# Editing a nanobody against a Vibrio SMI1/KNR4 family protein

The target was an SMI1/KNR4 family protein from Vibrio: MNKLLKLIAENQADTLPATEERITQAESDLGITFTDEYHSYLKNVGVLSFGFVETYGLGVPDTSFLNIVNALSEFRAINNFPLSMVPIADIGDGHYYMYDNRTQNIVVVSLPGIGIKIICSDLEAFLIDLTFN

The starting nanobody, numbered sequentially along its chain, was: EVQLQESGGGLVQAGGSLRLSCAASGRSIIDYVMGWFRQAPGKEREFVAEIGGARSRTYYADSVKGRFTISRDNAKNTVYLQMNSLKPEDTAVYYCAARRRLSDTYSYWGQGTQVTVSS

Folding the sequences together gives this model.
Amino acid sequence: MNKLLKLIAENQADTLPATEERITQAESDLGITFTDEYHSYLKNVGVLSFGFVETYGLGVPDTSFLNIVNALSEFRAINNFPLSMVPIADIGDGHYYMYDNRTQNIVVVSLPGIGIKIICSDLEAFLIDLTFN
Amino acid sequence: EVQLQESGGGLVQAGGSLRLSCAASGRSIIDYVMGWFRQAPGKEREFVAEIGGARSRTYYADSVKGRFTISRDNAKNTVYLQMNSLKPEDTAVYYCAARRRLSDTYSYWGQGTQVTVSS
Repeated sequence: MNKLLKLIAENQADTLPATEERITQAESDLGITFTDEYHSYLKNVGVLSFGFVETYGLGVPDTSFLNIVNALSEFRAINNFPLSMVPIADIGDGHYYMYDNRTQNIVVVSLPGIGIKIICSDLEAFLIDLTFN
Repeated sequence: EVQLQESGGGLVQAGGSLRLSCAASGRSIIDYVMGWFRQAPGKEREFVAEIGGARSRTYYADSVKGRFTISRDNAKNTVYLQMNSLKPEDTAVYYCAARRRLSDTYSYWGQGTQVTVSS
């Protein structure tokens, strides 16, 4: 996450890094083993807010709509929602960027029909492009 | 660093309408949650409405739901409060306020504009 963290500092973007304790609790609550890449995002960034971008994650209060445990309770109410998916950002009109902890892919998910389109597999590069390019 | 200037207050009859404006300078309102608060004489300041986030999420106090509408114009760096079906109990000084999107504390405040609703 070093390039992303440099750009966050240079642009004065807002973040709330999560503690290891909260990350471990979220894995248990969600029944997901986070990839090293996603864990690194949660620990070093947590959530990211800059301009028209606000990301899901941890580090925010448990009641926040950006909290992934809170958000996934709603997404998982949709029939056949993949349990390995975590949201990255709300695109609008029922479309979301999501991270798949099973495959390490970043995808667009179209709800409620659960259409999935693979975008890339490098979370840091994706977040840089989404937020700063 | 963001500075806020309210306008649009005045005297209006019960059942009438009024639109408040809050012009922001110094920084883009997209980076803030923008809110309206009000304070009646001898009462504590209370939350009215807020708008913010990348998706323009809105929240309202129960006492104003369905009557008041908060909106923003990012190009003009301005926030609005449309107040319809006004009641005498809506009489207060109305303040525009801002907080960073990840903060739960409003740190930036305007000077206020008086709204008076006559019966």

All structures and changes in binding described here came from computational predictions, and none was measured.

1. The first candidate made the edits I30Y/D31T in the nanobody's CDR1. I30 had rested against target G51 and F52, and D31 had hydrogen-bonded to the backbone of the same G51. Predicted binding was reduced, so the starting design remained the template. The candidate could not be placed on the target with confidence, which left it unclear whether the bulky tyrosine or the loss of the aspartate was responsible.

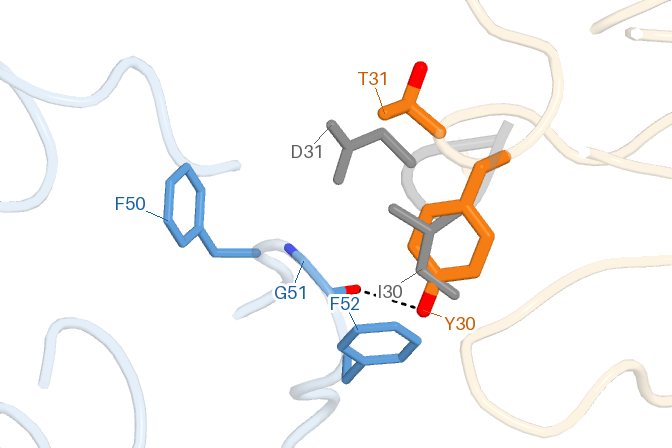
The I30Y/D31T edits beside target F50, G51 and F52, with old side chains in gray, new ones in orange and target residues in blue. Dashes in these pictures mark polar contacts in a single prediction; the text follows the consensus of the predictions, so the two can differ.

2. R57L/R101T replaced two arginines. In CDR2, R57 had touched target F65 and formed a salt bridge with D90; in CDR3, R101 had hydrogen-bonded to target S49 and the backbone of G51 and V53. The pair was computed to be unfavorable and was dropped. No reliable binding arrangement emerged. Both replacements lack arginine's charge and reach, so either could have removed a useful polar contact.

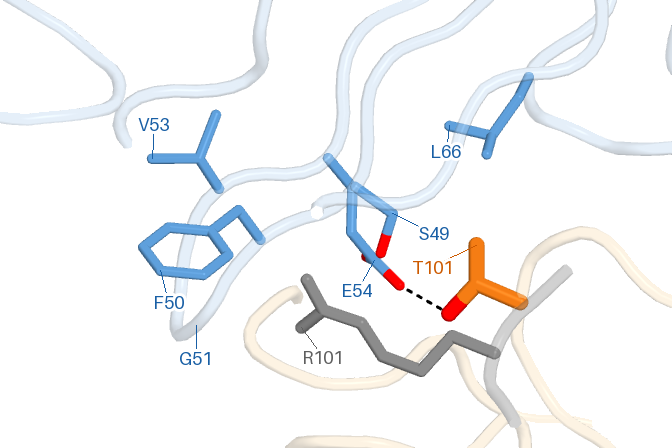
R101T with target S49, F50, G51, V53, E54 and L66.

3. R101K/L102F changed neighboring CDR3 residues: the arginine bonded to target S49, G51 and V53, and a leucine lying across target strand residues D14, T15, L16, V47 and S49. The modelled interface improved, and this candidate became the template. K101 kept the bonds to S49 and G51, while F102 retained the leucine's contacts and also reached target L48, V60 and L66. Nanobody R100 gained a hydrogen bond to the backbone of target Q12. The larger ring probably filled this mostly hydrophobic patch more completely, although the pair alone could not show which edit helped.

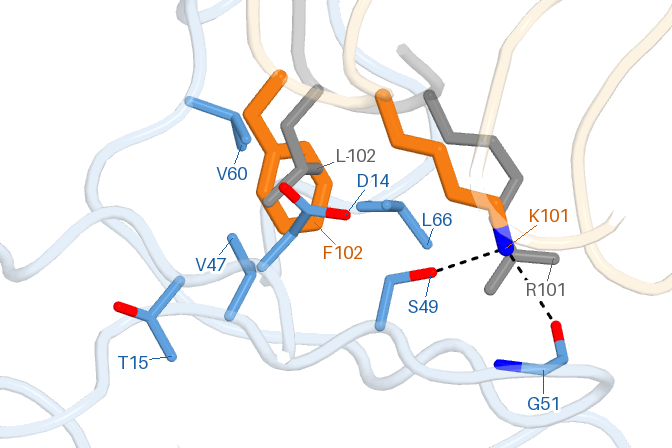
R101K/L102F among target D14, T15, V47, S49, G51, V60 and L66.

4. G53S/F102I altered a CDR2 glycine that only grazed target E54, along with the phenylalanine spanning the target's strands, V60 and L66. Predicted binding was sharply reduced, and the template stayed as it was. The complex was too uncertain to interpret. Isoleucine may have fitted the patch poorly, or CDR2 may have needed the backbone freedom of glycine.

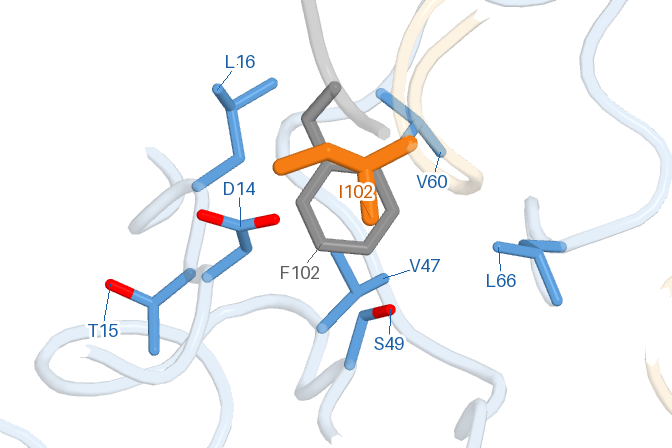
F102I with target D14, T15, L16, V47, S49, V60 and L66.

5. Next came D31H alone, at the CDR1 position that hydrogen-bonded to the backbone of target G51. It was predicted to be highly advantageous and was carried into the template. H31 preserved that bond and added packing against target F50. Nearby contacts shifted too: nanobody K101 traded its hydrogen bond to target S49 for packing against S49 and D14, nanobody R55 replaced R57 against target F65, and nanobody A54 lost a backbone hydrogen bond to target E54. Histidine likely suited the site because its ring can both hydrogen-bond and lie against an aromatic neighbor.

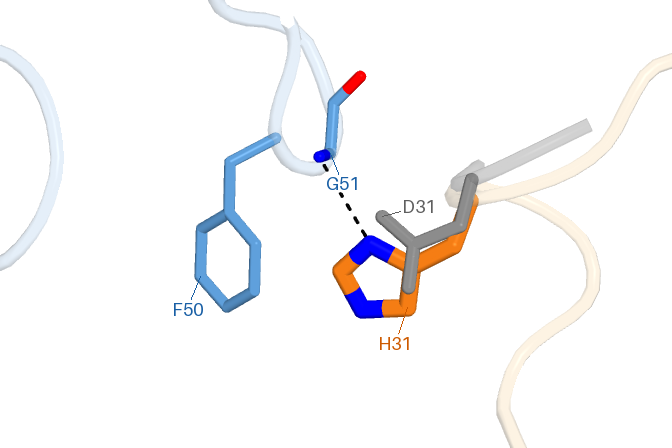
D31H next to target F50 and G51.

6. K101F put an aromatic ring in place of the CDR3 lysine, which had lain along target D14 and S49 and bonded to the G51 backbone. The modelled interface deteriorated badly, and the lysine was kept. There was no trustworthy structure to inspect, but a phenylalanine side chain cannot donate a hydrogen bond as both lysine and arginine had done here. Losing a positive charge near D14 may also have mattered.

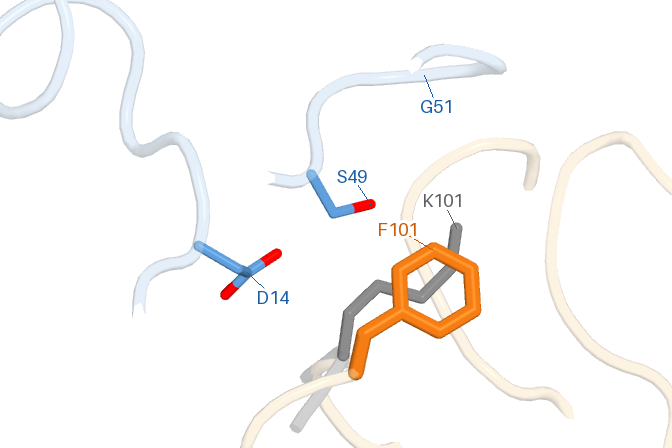
K101F laid onto the template's pose, with target D14, S49 and G51.

7. H31A trimmed to a methyl group the CDR1 side chain that met target F50 and G51. This edit was computed to be strongly unfavorable, so H31 stayed. The nanobody's position became uncertain. Alanine offers neither a ring nor a side-chain hydrogen bond, which plausibly left it with little hold on this target loop.

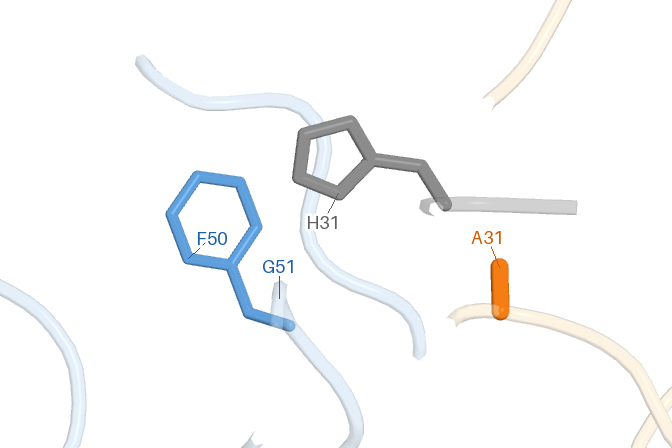
H31A next to target F50 and G51.

8. A54H/R55K edited CDR2. In the template, both old residues leaned on target F65, and R55 also made a backbone hydrogen bond to target E54. Predicted binding was improved, and both edits joined the template. H54 kept the F65 contact while packing against and hydrogen-bonding to target E54. K55 gave up the arginine's contacts and formed a salt bridge with target D90. Both side chains seemed well matched to this acidic part of the target, though their contributions could not be separated.

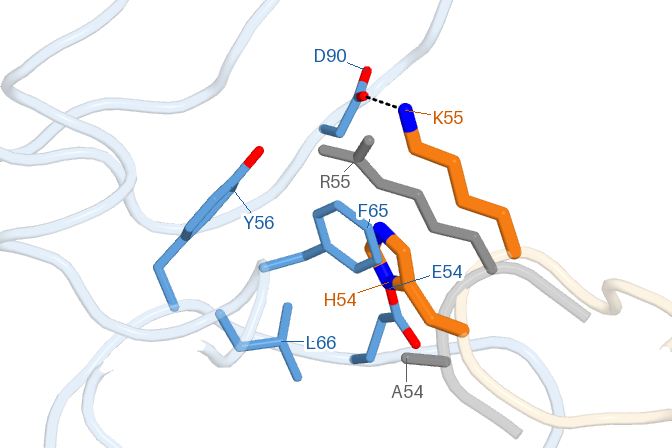
A54H/R55K with target E54, Y56, F65, L66 and D90.

9. R100L/F102L placed two leucines in CDR3. R100 had packed against target D14, formed a salt bridge with it and bonded to the Q12 backbone, while F102 had covered the hydrophobic patch. The combination was predicted to be severely damaging and was set aside. L100 still touched D14 but made neither polar contact, and L102 fell short of target L48, V60 and L66. Nanobody K101 also lost its packing, although H31 gained some against target G51. Lost charge pairing and thinner coverage of the patch could both have contributed.

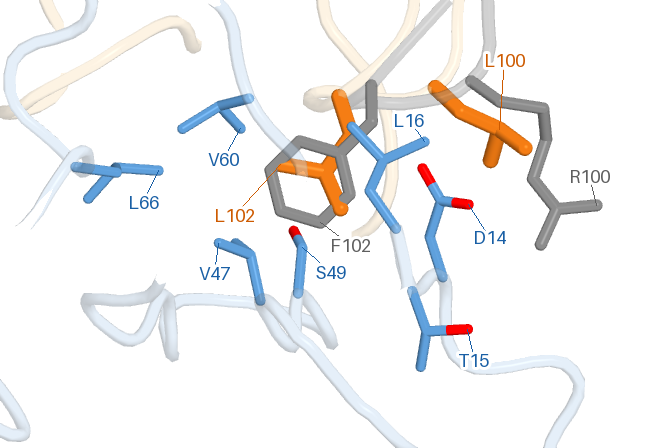
R100L/F102L among target D14, T15, L16, V47, S49, V60 and L66.

10. R100I changed only the CDR3 arginine that engaged target Q12 and D14. Predicted binding fell steeply, and the template kept R100. No dependable complex was obtained. Like leucine, isoleucine cannot pair with an aspartate or offer a side-chain hydrogen bond, suggesting that hydrophobic bulk was no substitute for the arginine's polar end.

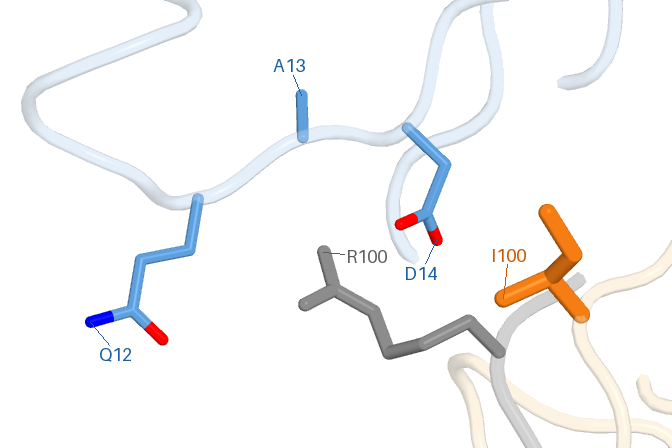
R100I beside target Q12, A13 and D14.

11. R27A/F102P removed a CDR1 arginine that hydrogen-bonded to the backbone of target N11 and Q12, and exchanged the CDR3 ring on the hydrophobic patch for proline. The result was a much poorer modelled interface, and neither edit was retained. The new contacts could not be assigned reliably. Alanine would forfeit the arginine's bonds, while proline would cover less surface and might distort CDR3.

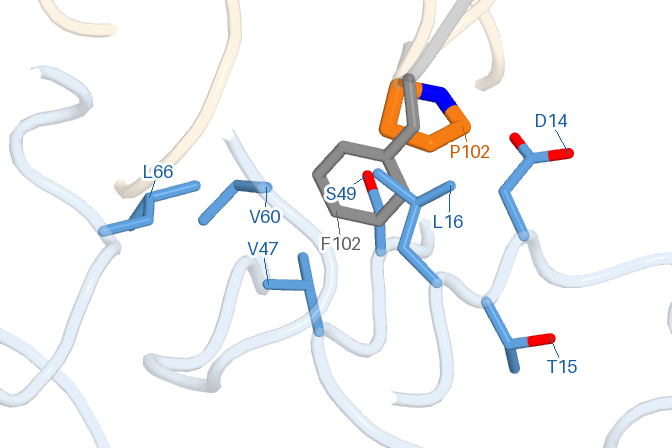
F102P with target D14, T15, L16, V47, S49, V60 and L66.

12. H54V/K101N replaced the CDR2 histidine touching target E54 and F65 and the CDR3 lysine touching target D14, S49 and G51. The candidate was computed to be very unfavorable, leaving the template unchanged. Its placement was doubtful, so any explanation rested on chemistry alone: valine's side chain cannot hydrogen-bond to E54, and the shorter, neutral asparagine might not reach G51.

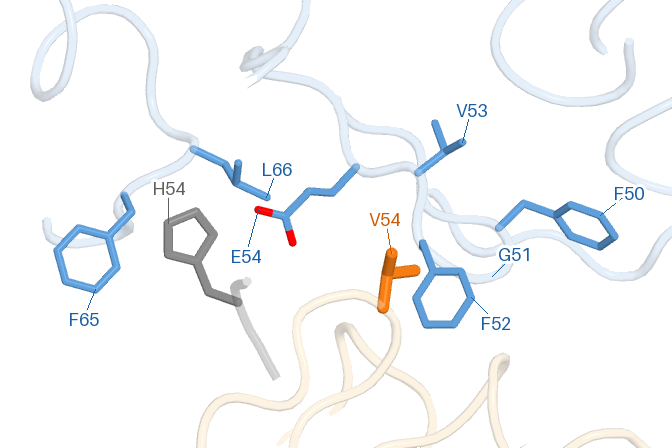
H54V overlaid on the template's pose, with target F50 through E54, F65 and L66.

13. F102Y added a hydroxyl to the CDR3 ring nestled against target residues including L16, V47, L48 and V60. Predicted binding was greatly reduced, and phenylalanine stayed. The prediction did not settle on a credible complex. A likely reading is that the patch had no room for the hydroxyl, or no partner to satisfy it once buried. An aromatic ring alone was evidently not enough.

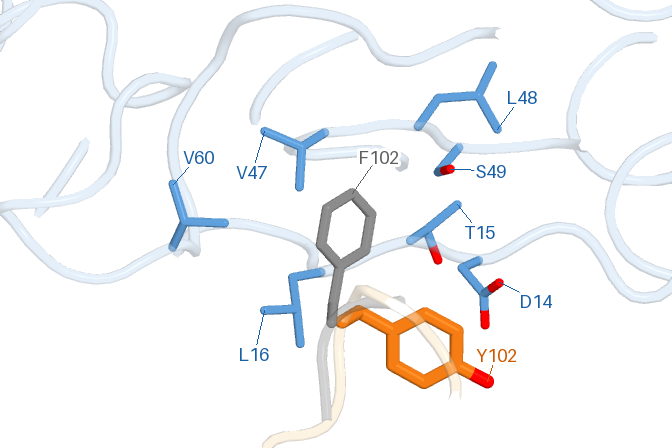
F102Y laid onto the template's pose, with target D14, T15, L16, V47, L48, S49 and V60.

14. R27H/R57G changed the CDR1 arginine bonded to target N11 and Q12 and a CDR2 arginine that by now only brushed target F65. The modelled interface deteriorated markedly, and the pair was discarded. No clear binding geometry was found. Histidine may have been too short to preserve the bonds of R27, but glycine could also have loosened CDR2.

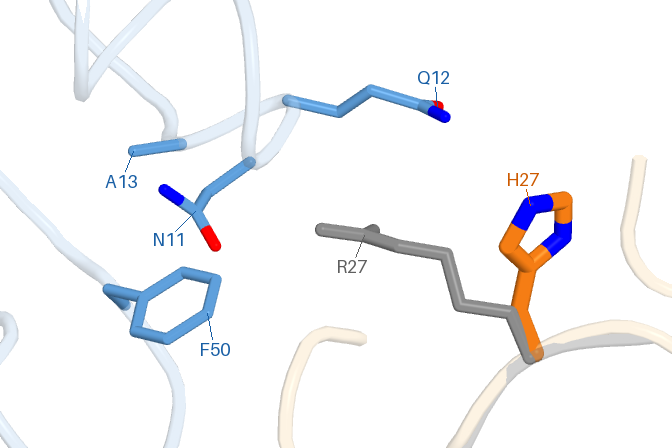
R27H superimposed on the template's pose, with target N11, Q12, A13 and F50.

15. S56Y/F102I enlarged a CDR2 serine that scarcely reached target F52 and again put isoleucine in place of the ring on the hydrophobic patch. These edits were predicted to be highly damaging and were not adopted. Nanobody Y56 did pack against F52, but I102 touched only target D14, T15 and L16. Nanobody R27 and R100 lost their bonds to target N11 and Q12, respectively, and H54 lost its packing against target E54, while H31 gained packing against target G51. The added contacts apparently could not offset these losses.

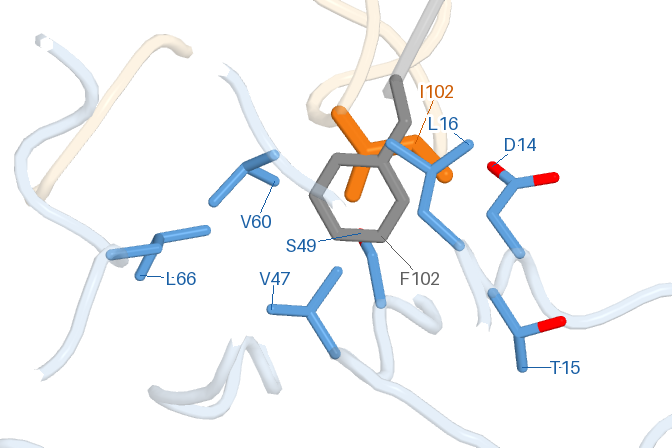
F102I among target D14, T15, L16, V47, S49, V60 and L66.

16. F102L, on its own, restored the starting residue where phenylalanine spanned the target's strands, V60 and L66. Predicted binding was reduced, so the template held. Leucine no longer reached target L48, V60 or L66, and nanobody K101 lost its packing against target D14 and S49. This isolated a benefit of phenylalanine, probably its fuller fit. The decline was milder than with R100L/F102L, implying that the arginine edit had added a cost of its own there.

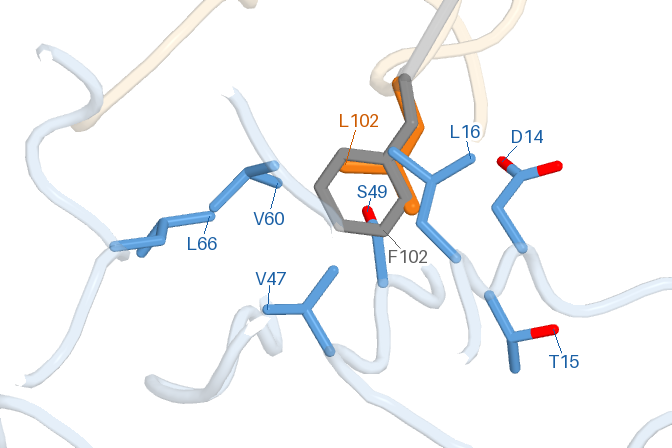
F102L with target D14, T15, L16, V47, S49, V60 and L66.

17. I30Y/H31R enlarged two CDR1 residues. I30 had sat against target G51 and F52, and H31 against target F50 while bonding to the G51 backbone. The candidate was computed to be far less favorable than the template and was dropped. Its contacts were too uncertain to read. Arginine may have fitted F50 less well than histidine, or tyrosine may have crowded the loop. Both candidates carrying I30Y fared poorly, but both also changed position 31.

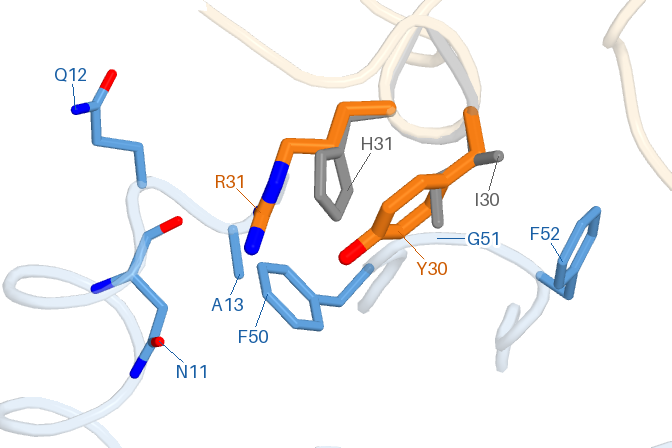
I30Y/H31R laid onto the template's pose, with target N11, Q12, A13, F50, G51 and F52.

The best design overall was candidate 8, carrying D31H/A54H/R55K/R101K/L102F. Its interface was modelled with confidence, and its predicted binding was greatly improved over the start.

Its sequence was: EVQLQESGGGLVQAGGSLRLSCAASGRSIIHYVMGWFRQAPGKEREFVAEIGGHKSRTYYADSVKGRFTISRDNAKNTVYLQMNSLKPEDTAVYYCAARRKFSDTYSYWGQGTQVTVSS

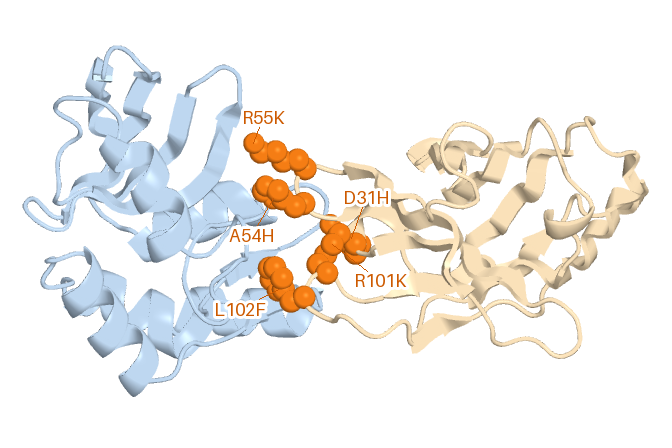
The whole final complex, with the target in pale blue, the nanobody in pale orange and side chains that differ from the start as orange spheres.

In CDR3, the predictions favored a nonpolar ring next to two long, positive side chains. Nanobody F102 covered the target's strand residues and reached L48, V60 and L66, while R100 paired with target D14 and K101 bonded to the backbone of target G51. In CDR1, they favored histidine at 31, able to pack against target F50 while bonding to G51. I30 and R27 supplied further packing and hydrogen bonds, though neither was tested alone. In CDR2, they favored H54 and K55 as a pair, offering a hydrogen-bonding ring to target E54 and a positive charge to target D90.

The predictions argued against hydrophobic replacements at nanobody positions 100 and 101, against trimming position 31 to alanine, and against either shrinking F102 or giving it a hydroxyl. Overall, they favored a binder that fitted the target's hydrophobic patch closely and met the surrounding acidic side chains and exposed backbone with positive charges and hydrogen bonds.